Designing a minibinder for an XRE-family antidote protein

The target, a bacterial plasmid maintenance system antidote protein of the XRE family: MNKREIPLIHPGEILLEDWLLPLGISQYALAKAIGVPPRRINEIVKGKRAITPDTALRLAAYFNTDAQSWLNLQSHYDAEQTRAEIADELAGIHAFA

The 85-residue starting binder: SREEEIREKVEKRKRMVRRWRENLDFGGGEFYKTFIEYLVGRLEGEDLEYVRQVKGAYEKLKKAKNDEEIREVLREFFEEVLSSQ

The predicted pose of the binder on its target:
Amino acid sequence: MNKREIPLIHPGEILLEDWLLPLGISQYALAKAIGVPPRRINEIVKGKRAITPDTALRLAAYFNTDAQSWLNLQSHYDAEQTRAEIADELAGIHAFA
Amino acid sequence: SREEEIREKVEKRKRMVRRWRENLDFGGGEFYKTFIEYLVGRLEGEDLEYVRQVKGAYEKLKKAKNDEEIREVLREFFEEVLSSQ
């Protein structure tokens, strides 16, 4: 396993730090623009809520991106979290020959 | 001081770019190409070297024909920014 240059980051932090803040978009403005409660956006950026397909599609429409990229970031985060949680179990699984 | 402010701004930028570099393997090239397209219009107050780097990446991205070329341009841009003083 390669050493990570930065800690594993929830996709909500990517949304906040890499998209909203540099582009000057508030959480409230985003929530209103994509038709969701502001609490949903707040919980996502705090890492307490996953980016679901519903949210990913709304973000894709707003930012003119694909929804799959948001989902891929979430899937990567979830997989790495799970890897850490079940590492001992995984060590006992032998590859199919 | 002004030197401390400039250093902190550059370090914040480099931290952001390192995240972009790591995430490029999981997001698509179009994802970050679209972000660069937005960013190029919001460079007010940034230093001239960074402005040139972003605009250069933007121009190369317009010419990229596929995802592999997009990713190559983005990786070159990330390394260019991370190598800057």
């Amino acid at each position: 396993m390669n050493k990570r240059e930065i800690p594993l980051i929830h996709p909500g932090e990517i949304l906040l730090e890499d998209w909203l803040l540099p582009l000057g978009i508030s959480q409230y403005a985003l929530a209103k623009a994509i038709g969701v409660p502001p609490r949903r956006i707040n919980e996502i950026v705090k890492g307490k809520r996953a980016i679901t397909p519903d949210t990913a599609l709304r973000l894709a429409a707003y930012f003119n991106t694909d929804a799959q990229s948001w989902l891929n970031l979430q899937s990567h985060y979830d997989a790495e979290q799970t890897r850490a949680e079940i590492a001992d179990e995984l060590a006992g699984i032998h590859a199919f020959a | 001081s002004r030197e401390e402010e400039i250093r902190e701004k550059v370090e914040k930028r480099k931290r952001m770019v390192r995240r972009w570099r790591e995430n490029l393997d999981f997001g698509g090239g179009e994802f970050y190409k679209t972000f660069i397209e937005y960013l190029v219009g919001r460079l007010e107050g940034e230093d001239l070297e960074y402005v040139r780097q972003v605009k250069g990446a933007y121009e190369k991205l317009k010419k990229a024909k596929n995802d592999e070329e997009i990713r190559e341009v983005l990786r070159e841009f990330f390394e260019e920014v991370l190598s800057s003083q």

The target site has a hydrophobic middle (I9, I14, W19, L23, F63, W70, L73), bordered by acidic E13, E17 and D18 and polar T65, S69 and N72. The binder meets it mainly with helices 1 and 2. All structures and outcomes here are computed predictions, with no laboratory measurement behind them. Each variant is made from and compared with the template, the best design so far, which is initially the starting binder.

1. Q: What does Y38E do in binder helix 2? A: It brings a predicted loss. Y38 lies against target W19, L23 and F63 and hydrogen-bonds to the F63 backbone. Glutamate keeps only the L23 contact, and its charge probably suits this greasy patch poorly.

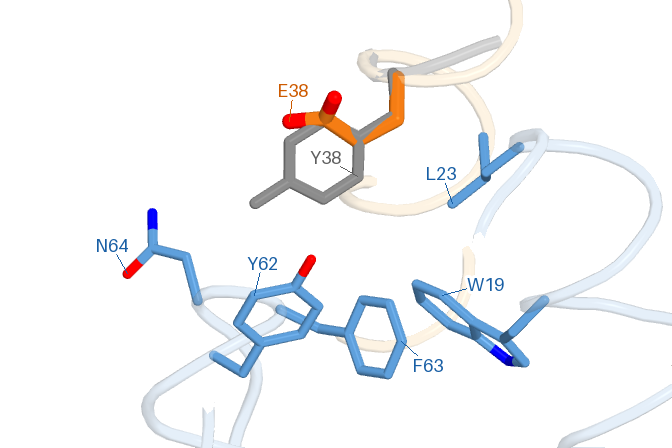
Y38E beside target W19, L23 and F63, with the old side chain gray, the new one orange and target residues blue. These views use one predicted model apiece and draw its polar contacts as dashes; some don't hold up in repeat predictions, and the text doesn't count them.

2. Q: How does Y38G+R42K, in helix 2 and the following loop, fare? A: The prediction is a loss. Glycine removes the ring at 38, and lysine replaces an arginine that touches target L23 and hydrogen-bonds to its backbone. The modelled complex is too uncertain to show new contacts or assign blame.

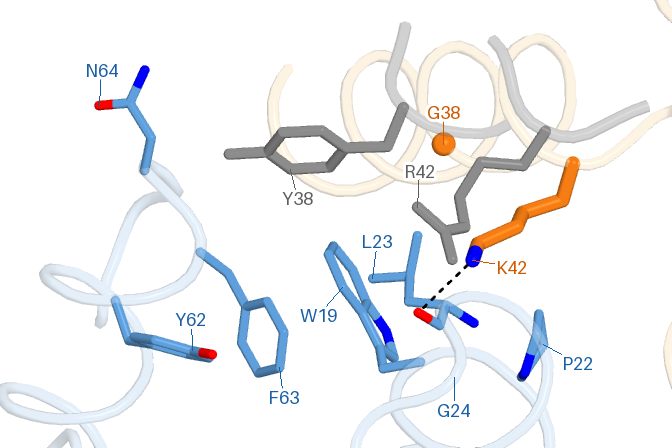
Y38G+R42K near target W19, L23 and F63.

3. Q: What follows from F26I+R42Y, in helix 1 and that same loop? A: A predicted gain, making this the template. I26 retains phenylalanine's backbone hydrogen bond to target N72 and its contact with H76, and adds packing against N72 and L73. Y42 stays on target L23 without arginine's hydrogen bond. Isoleucine may fit more snugly, but neither substitution is tested alone.

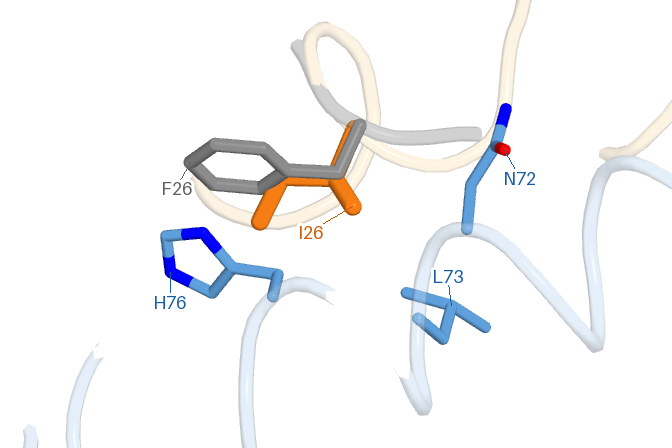
F26I beside target N72, L73 and H76.

4. Q: What about M16F+G27E, both in helix 1? A: The predicted loss is large. F16 rests on target E17, which methionine only grazes. E27 hydrogen-bonds to target S69, as glycine's backbone does, and presses on S69 and L73, while binder I26 loses L73. Crowding at 27 is plausible, though F16 may contribute.

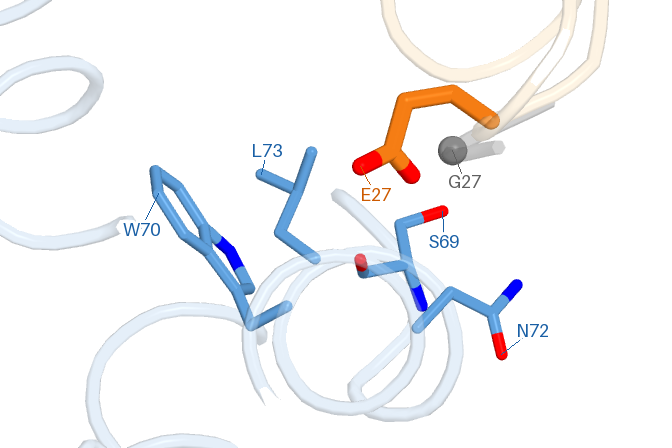
G27E among target S69, W70, N72 and L73.

5. Q: How does E22Q+F31S, with one substitution in each interface helix, compare? A: It comes out as a predicted loss. Position 22 trades a salt bridge with target R4 for contact with I6. F31 nestles among target W19, T65, S69, W70 and L73, and serine's hydrogen bonds to D66 and S69 probably cannot replace that packing.

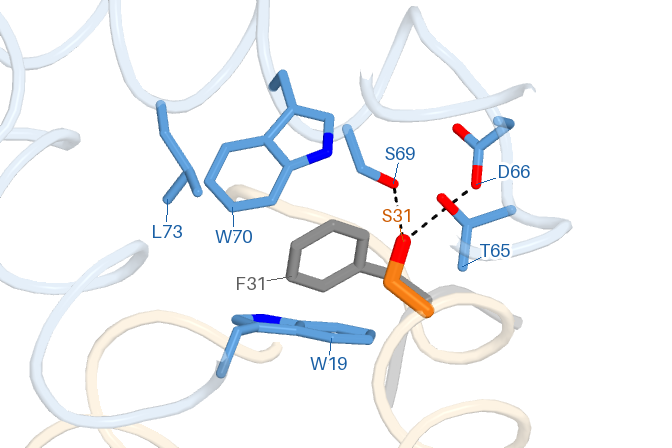
F31S among target W19, T65, D66, S69, W70 and L73.

6. Q: What is the effect of R19T in helix 1? A: A loss is predicted. Threonine still touches target I9 but lacks arginine's salt bridge to D18, suggesting that a long, positive side chain matters at this acidic edge.

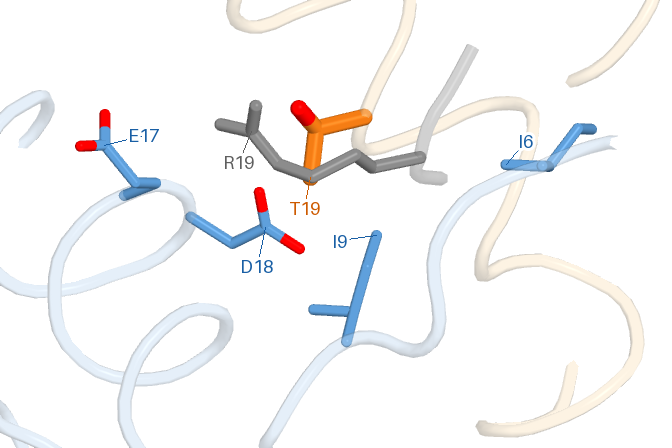
R19T near target I9 and D18.

7. Q: Where does E22L+I26H in helix 1 lead? A: To a predicted loss. L22 touches target I6 in place of the salt bridge to R4. H26 packs against and hydrogen-bonds to target H76, but gives up isoleucine's contacts with N72 and L73. Either change could be responsible.

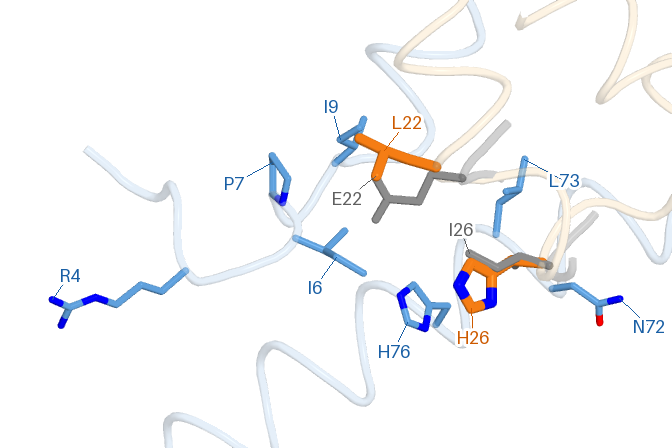
E22L+I26H with target R4, I6, N72, L73 and H76.

8. Q: What happens with T34Y in helix 2? A: A large predicted loss follows. Threonine touches target T65, whereas tyrosine also reaches F63 and N64 and hydrogen-bonds to the F63 backbone. Binder Y38 loses its own bond to that backbone, and binder F31 loses T65, so the ring seems to make room at its neighbours' expense.

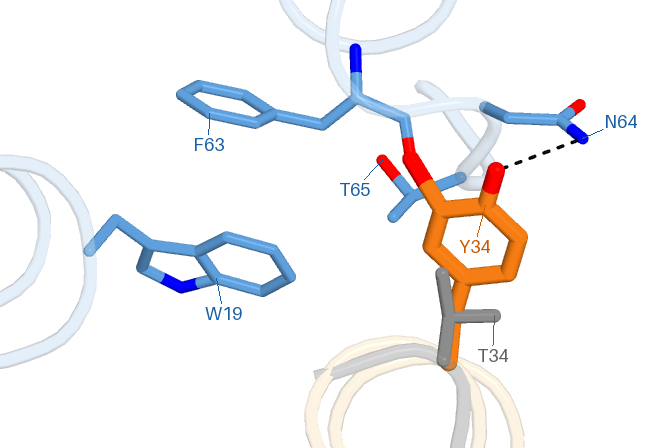
T34Y beside target F63, N64 and T65.

9. Q: And M16D+Y38L, spanning helices 1 and 2? A: This variant shows a predicted loss. Aspartate replaces a lightly engaged methionine and puts negative charge near target E17 and D18. L38 keeps target W19 and L23 but loses both the packing and the hydrogen bond at F63. Repulsion and shorter reach may each play a part.

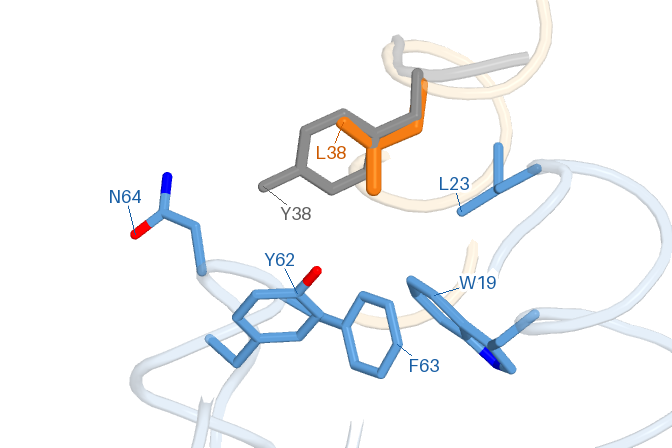
Y38L beside target W19, L23 and F63.

10. Q: What does N23M+G27A do in helix 1? A: It gives a large predicted gain and becomes the template. Where asparagine touches only target L73, methionine also reaches I9 and I14. A27 keeps the backbone hydrogen bond to target S69 and adds contact with L73. Binder R19 also picks up target I6 and E13. Better coverage of the hydrophobic middle is a likely reason, with credit going to the pair.

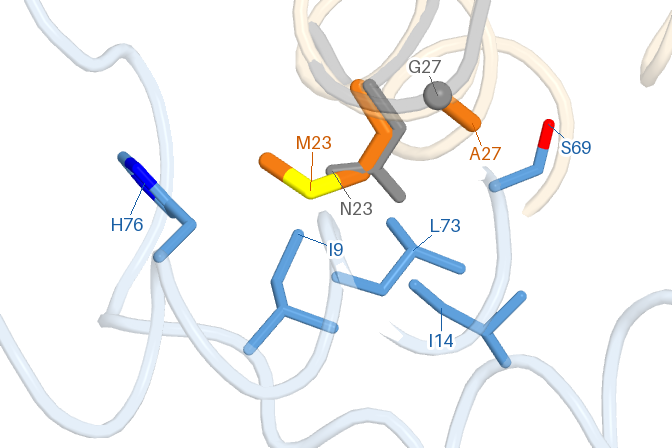
N23M+G27A with target I9, I14, S69 and L73.

11. Q: How does F31W+L39Y in helix 2 fare? A: The prediction is essentially unchanged, and the template stays. Tryptophan touches the same target residues as phenylalanine, and Y39 rests on target P22, which leucine only brushes. Binder R19 and M23 shed some contacts, perhaps offsetting any benefit.

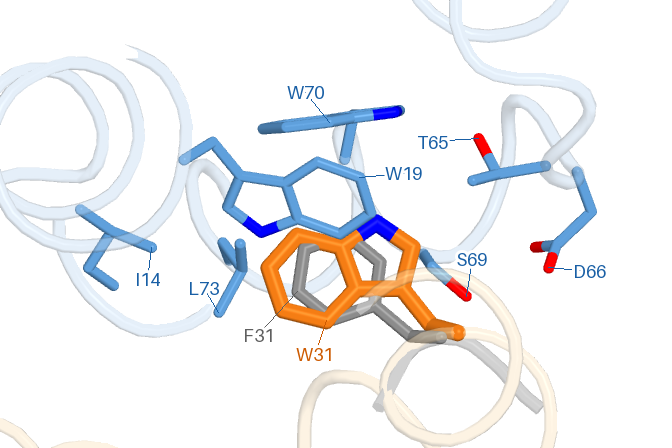
F31W among target W19, T65, S69, W70 and L73.

12. Q: What comes of L39P+Y42H, in helix 2 and the loop beyond? A: A large loss is predicted. P39 has no lasting target contact, while H42 keeps tyrosine's contact with target L23 and adds P22. Since L39 hardly meets the target, these contacts explain little. Proline may instead distort the helix, because it cannot donate a backbone hydrogen bond.

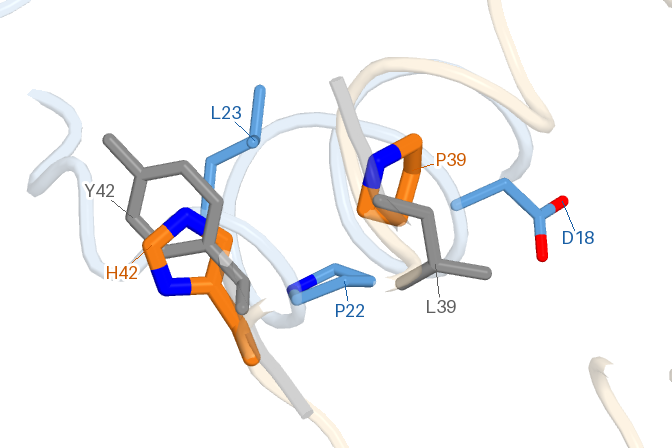
L39P+Y42H near target D18, P22 and L23.

13. Q: What does I26L change in helix 1? A: The result is a predicted loss. Leucine keeps the backbone hydrogen bond to target N72 and the contact with H76, but no longer packs against N72 or L73. Isoleucine's branch near the backbone apparently suits this surface better.

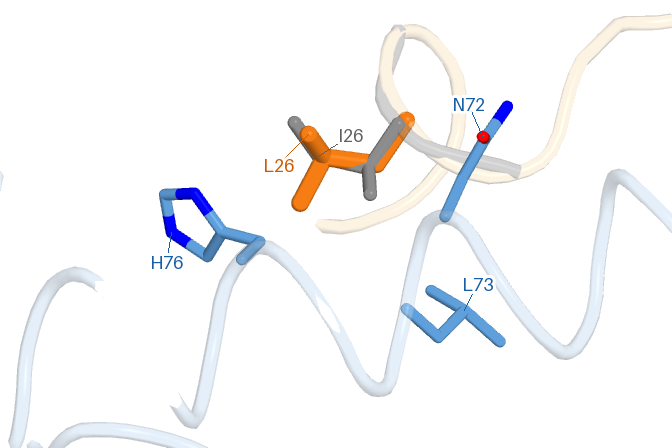
I26L beside target N72, L73 and H76.

14. Q: How does I26M+T34Y, in helices 1 and 2, compare? A: It suffers a large predicted loss. Methionine gives up packing against target N72 and L73. Y34 extends from target T65 to N64, and binder F35 loses target L23. T34Y alone is costly in variant 8, so it may explain much of this.

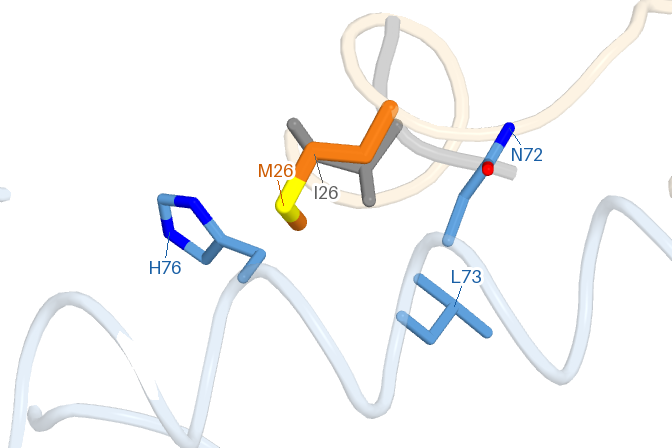
I26M beside target N72, L73 and H76.

15. Q: What about F31V+Y42A, in helix 2 and the adjoining loop? A: The prediction is a large loss. Valine keeps target W19, T65 and S69 but falls short of W70 and L73, and alanine loses tyrosine's hold on target L23. Both probably leave hydrophobic surface uncovered.

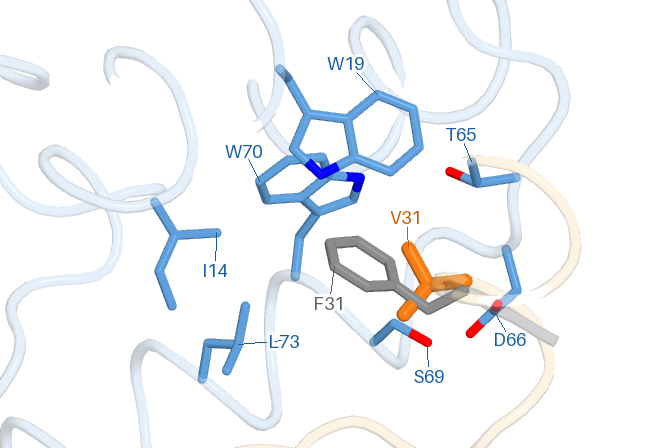
F31V among target W19, T65, S69, W70 and L73.

16. Q: What follows from R19V+A27L in helix 1? A: A large predicted loss. Valine touches target I6, I9 and I14 but forfeits arginine's salt bridges to E13 and D18. L27 lies against target S69 and L73 without alanine's backbone hydrogen bond to S69, and binder I26 loses its bond to target N72. Lost charge and crowding are both plausible causes.

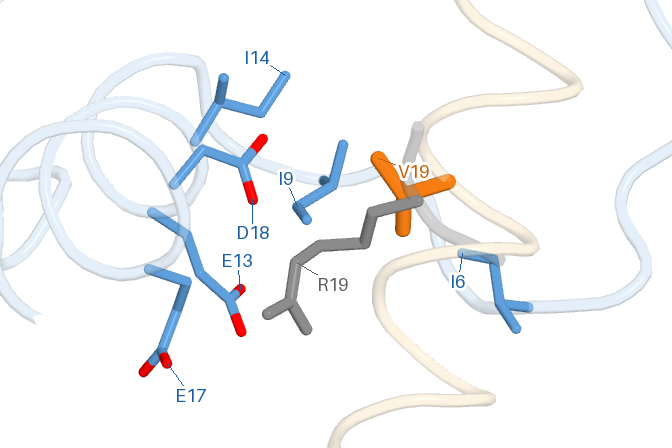
R19V near target I6, I9, E13, I14 and D18.

17. Q: What is the effect of F35L in helix 2? A: A gain is predicted, and the variant becomes the template. Leucine keeps target D18 and W19 while releasing P22 and L23. Binder L39 now settles on those two, and binder T34 reaches target W19. The smaller side chain may let the helix sit closer.

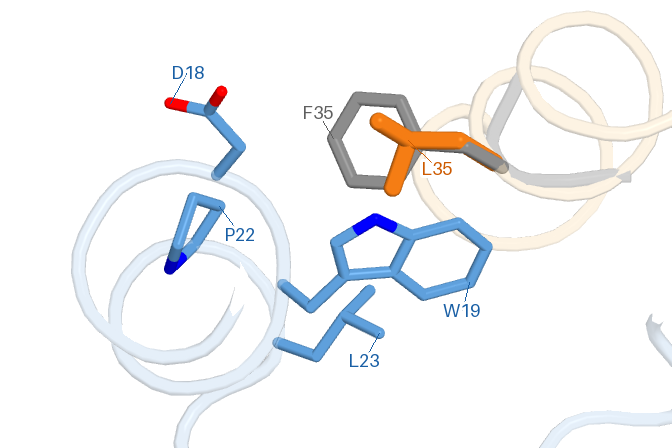
F35L beside target D18, W19, P22 and L23.

The best design overall carries N23M+F26I+G27A+F35L+R42Y. It shows a large predicted gain over the start, and its interface is modelled with confidence.

Its sequence: SREEEIREKVEKRKRMVRRWREMLDIAGGEFYKTLIEYLVGYLEGEDLEYVRQVKGAYEKLKKAKNDEEIREVLREFFEEVLSSQ

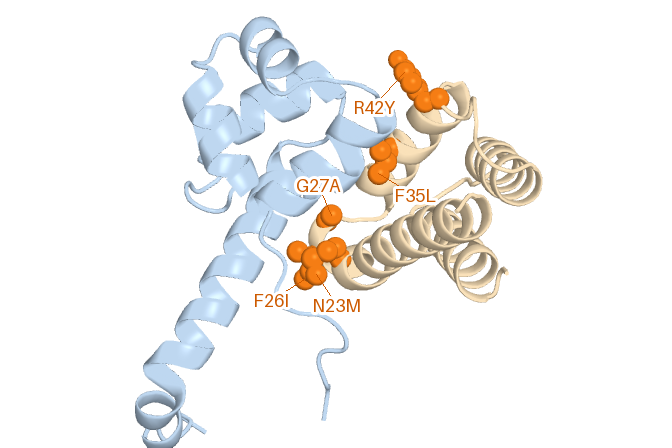
The whole final complex, with the target pale blue, the binder pale orange and side chains that differ from the start as orange spheres.

On binder helix 1, the predictions favor arginine at 19 for target E13 and D18, and isoleucine at 26 against target N72, L73 and H76. They also favor methionine at 23 together with alanine at 27, covering target I9, I14 and L73 while the backbone hydrogen bonds to S69 and N72 stay intact.

On helix 2, they favor an aromatic ring at 31 reaching target W19, W70 and L73, compact threonine at 34, and leucines at 35 and 39 along target D18, W19, P22 and L23. Tyrosine at 38 supplies both packing and a hydrogen bond to the target F63 backbone, and binder Y42 covers target L23 from the loop.

The predictions argue against shrinking binder positions 19, 31 or 38 and against tyrosine at 34. Less certainly, because they appear only in paired substitutions, long side chains at 27, negative charge at 16 and proline in helix 2 are also disfavored.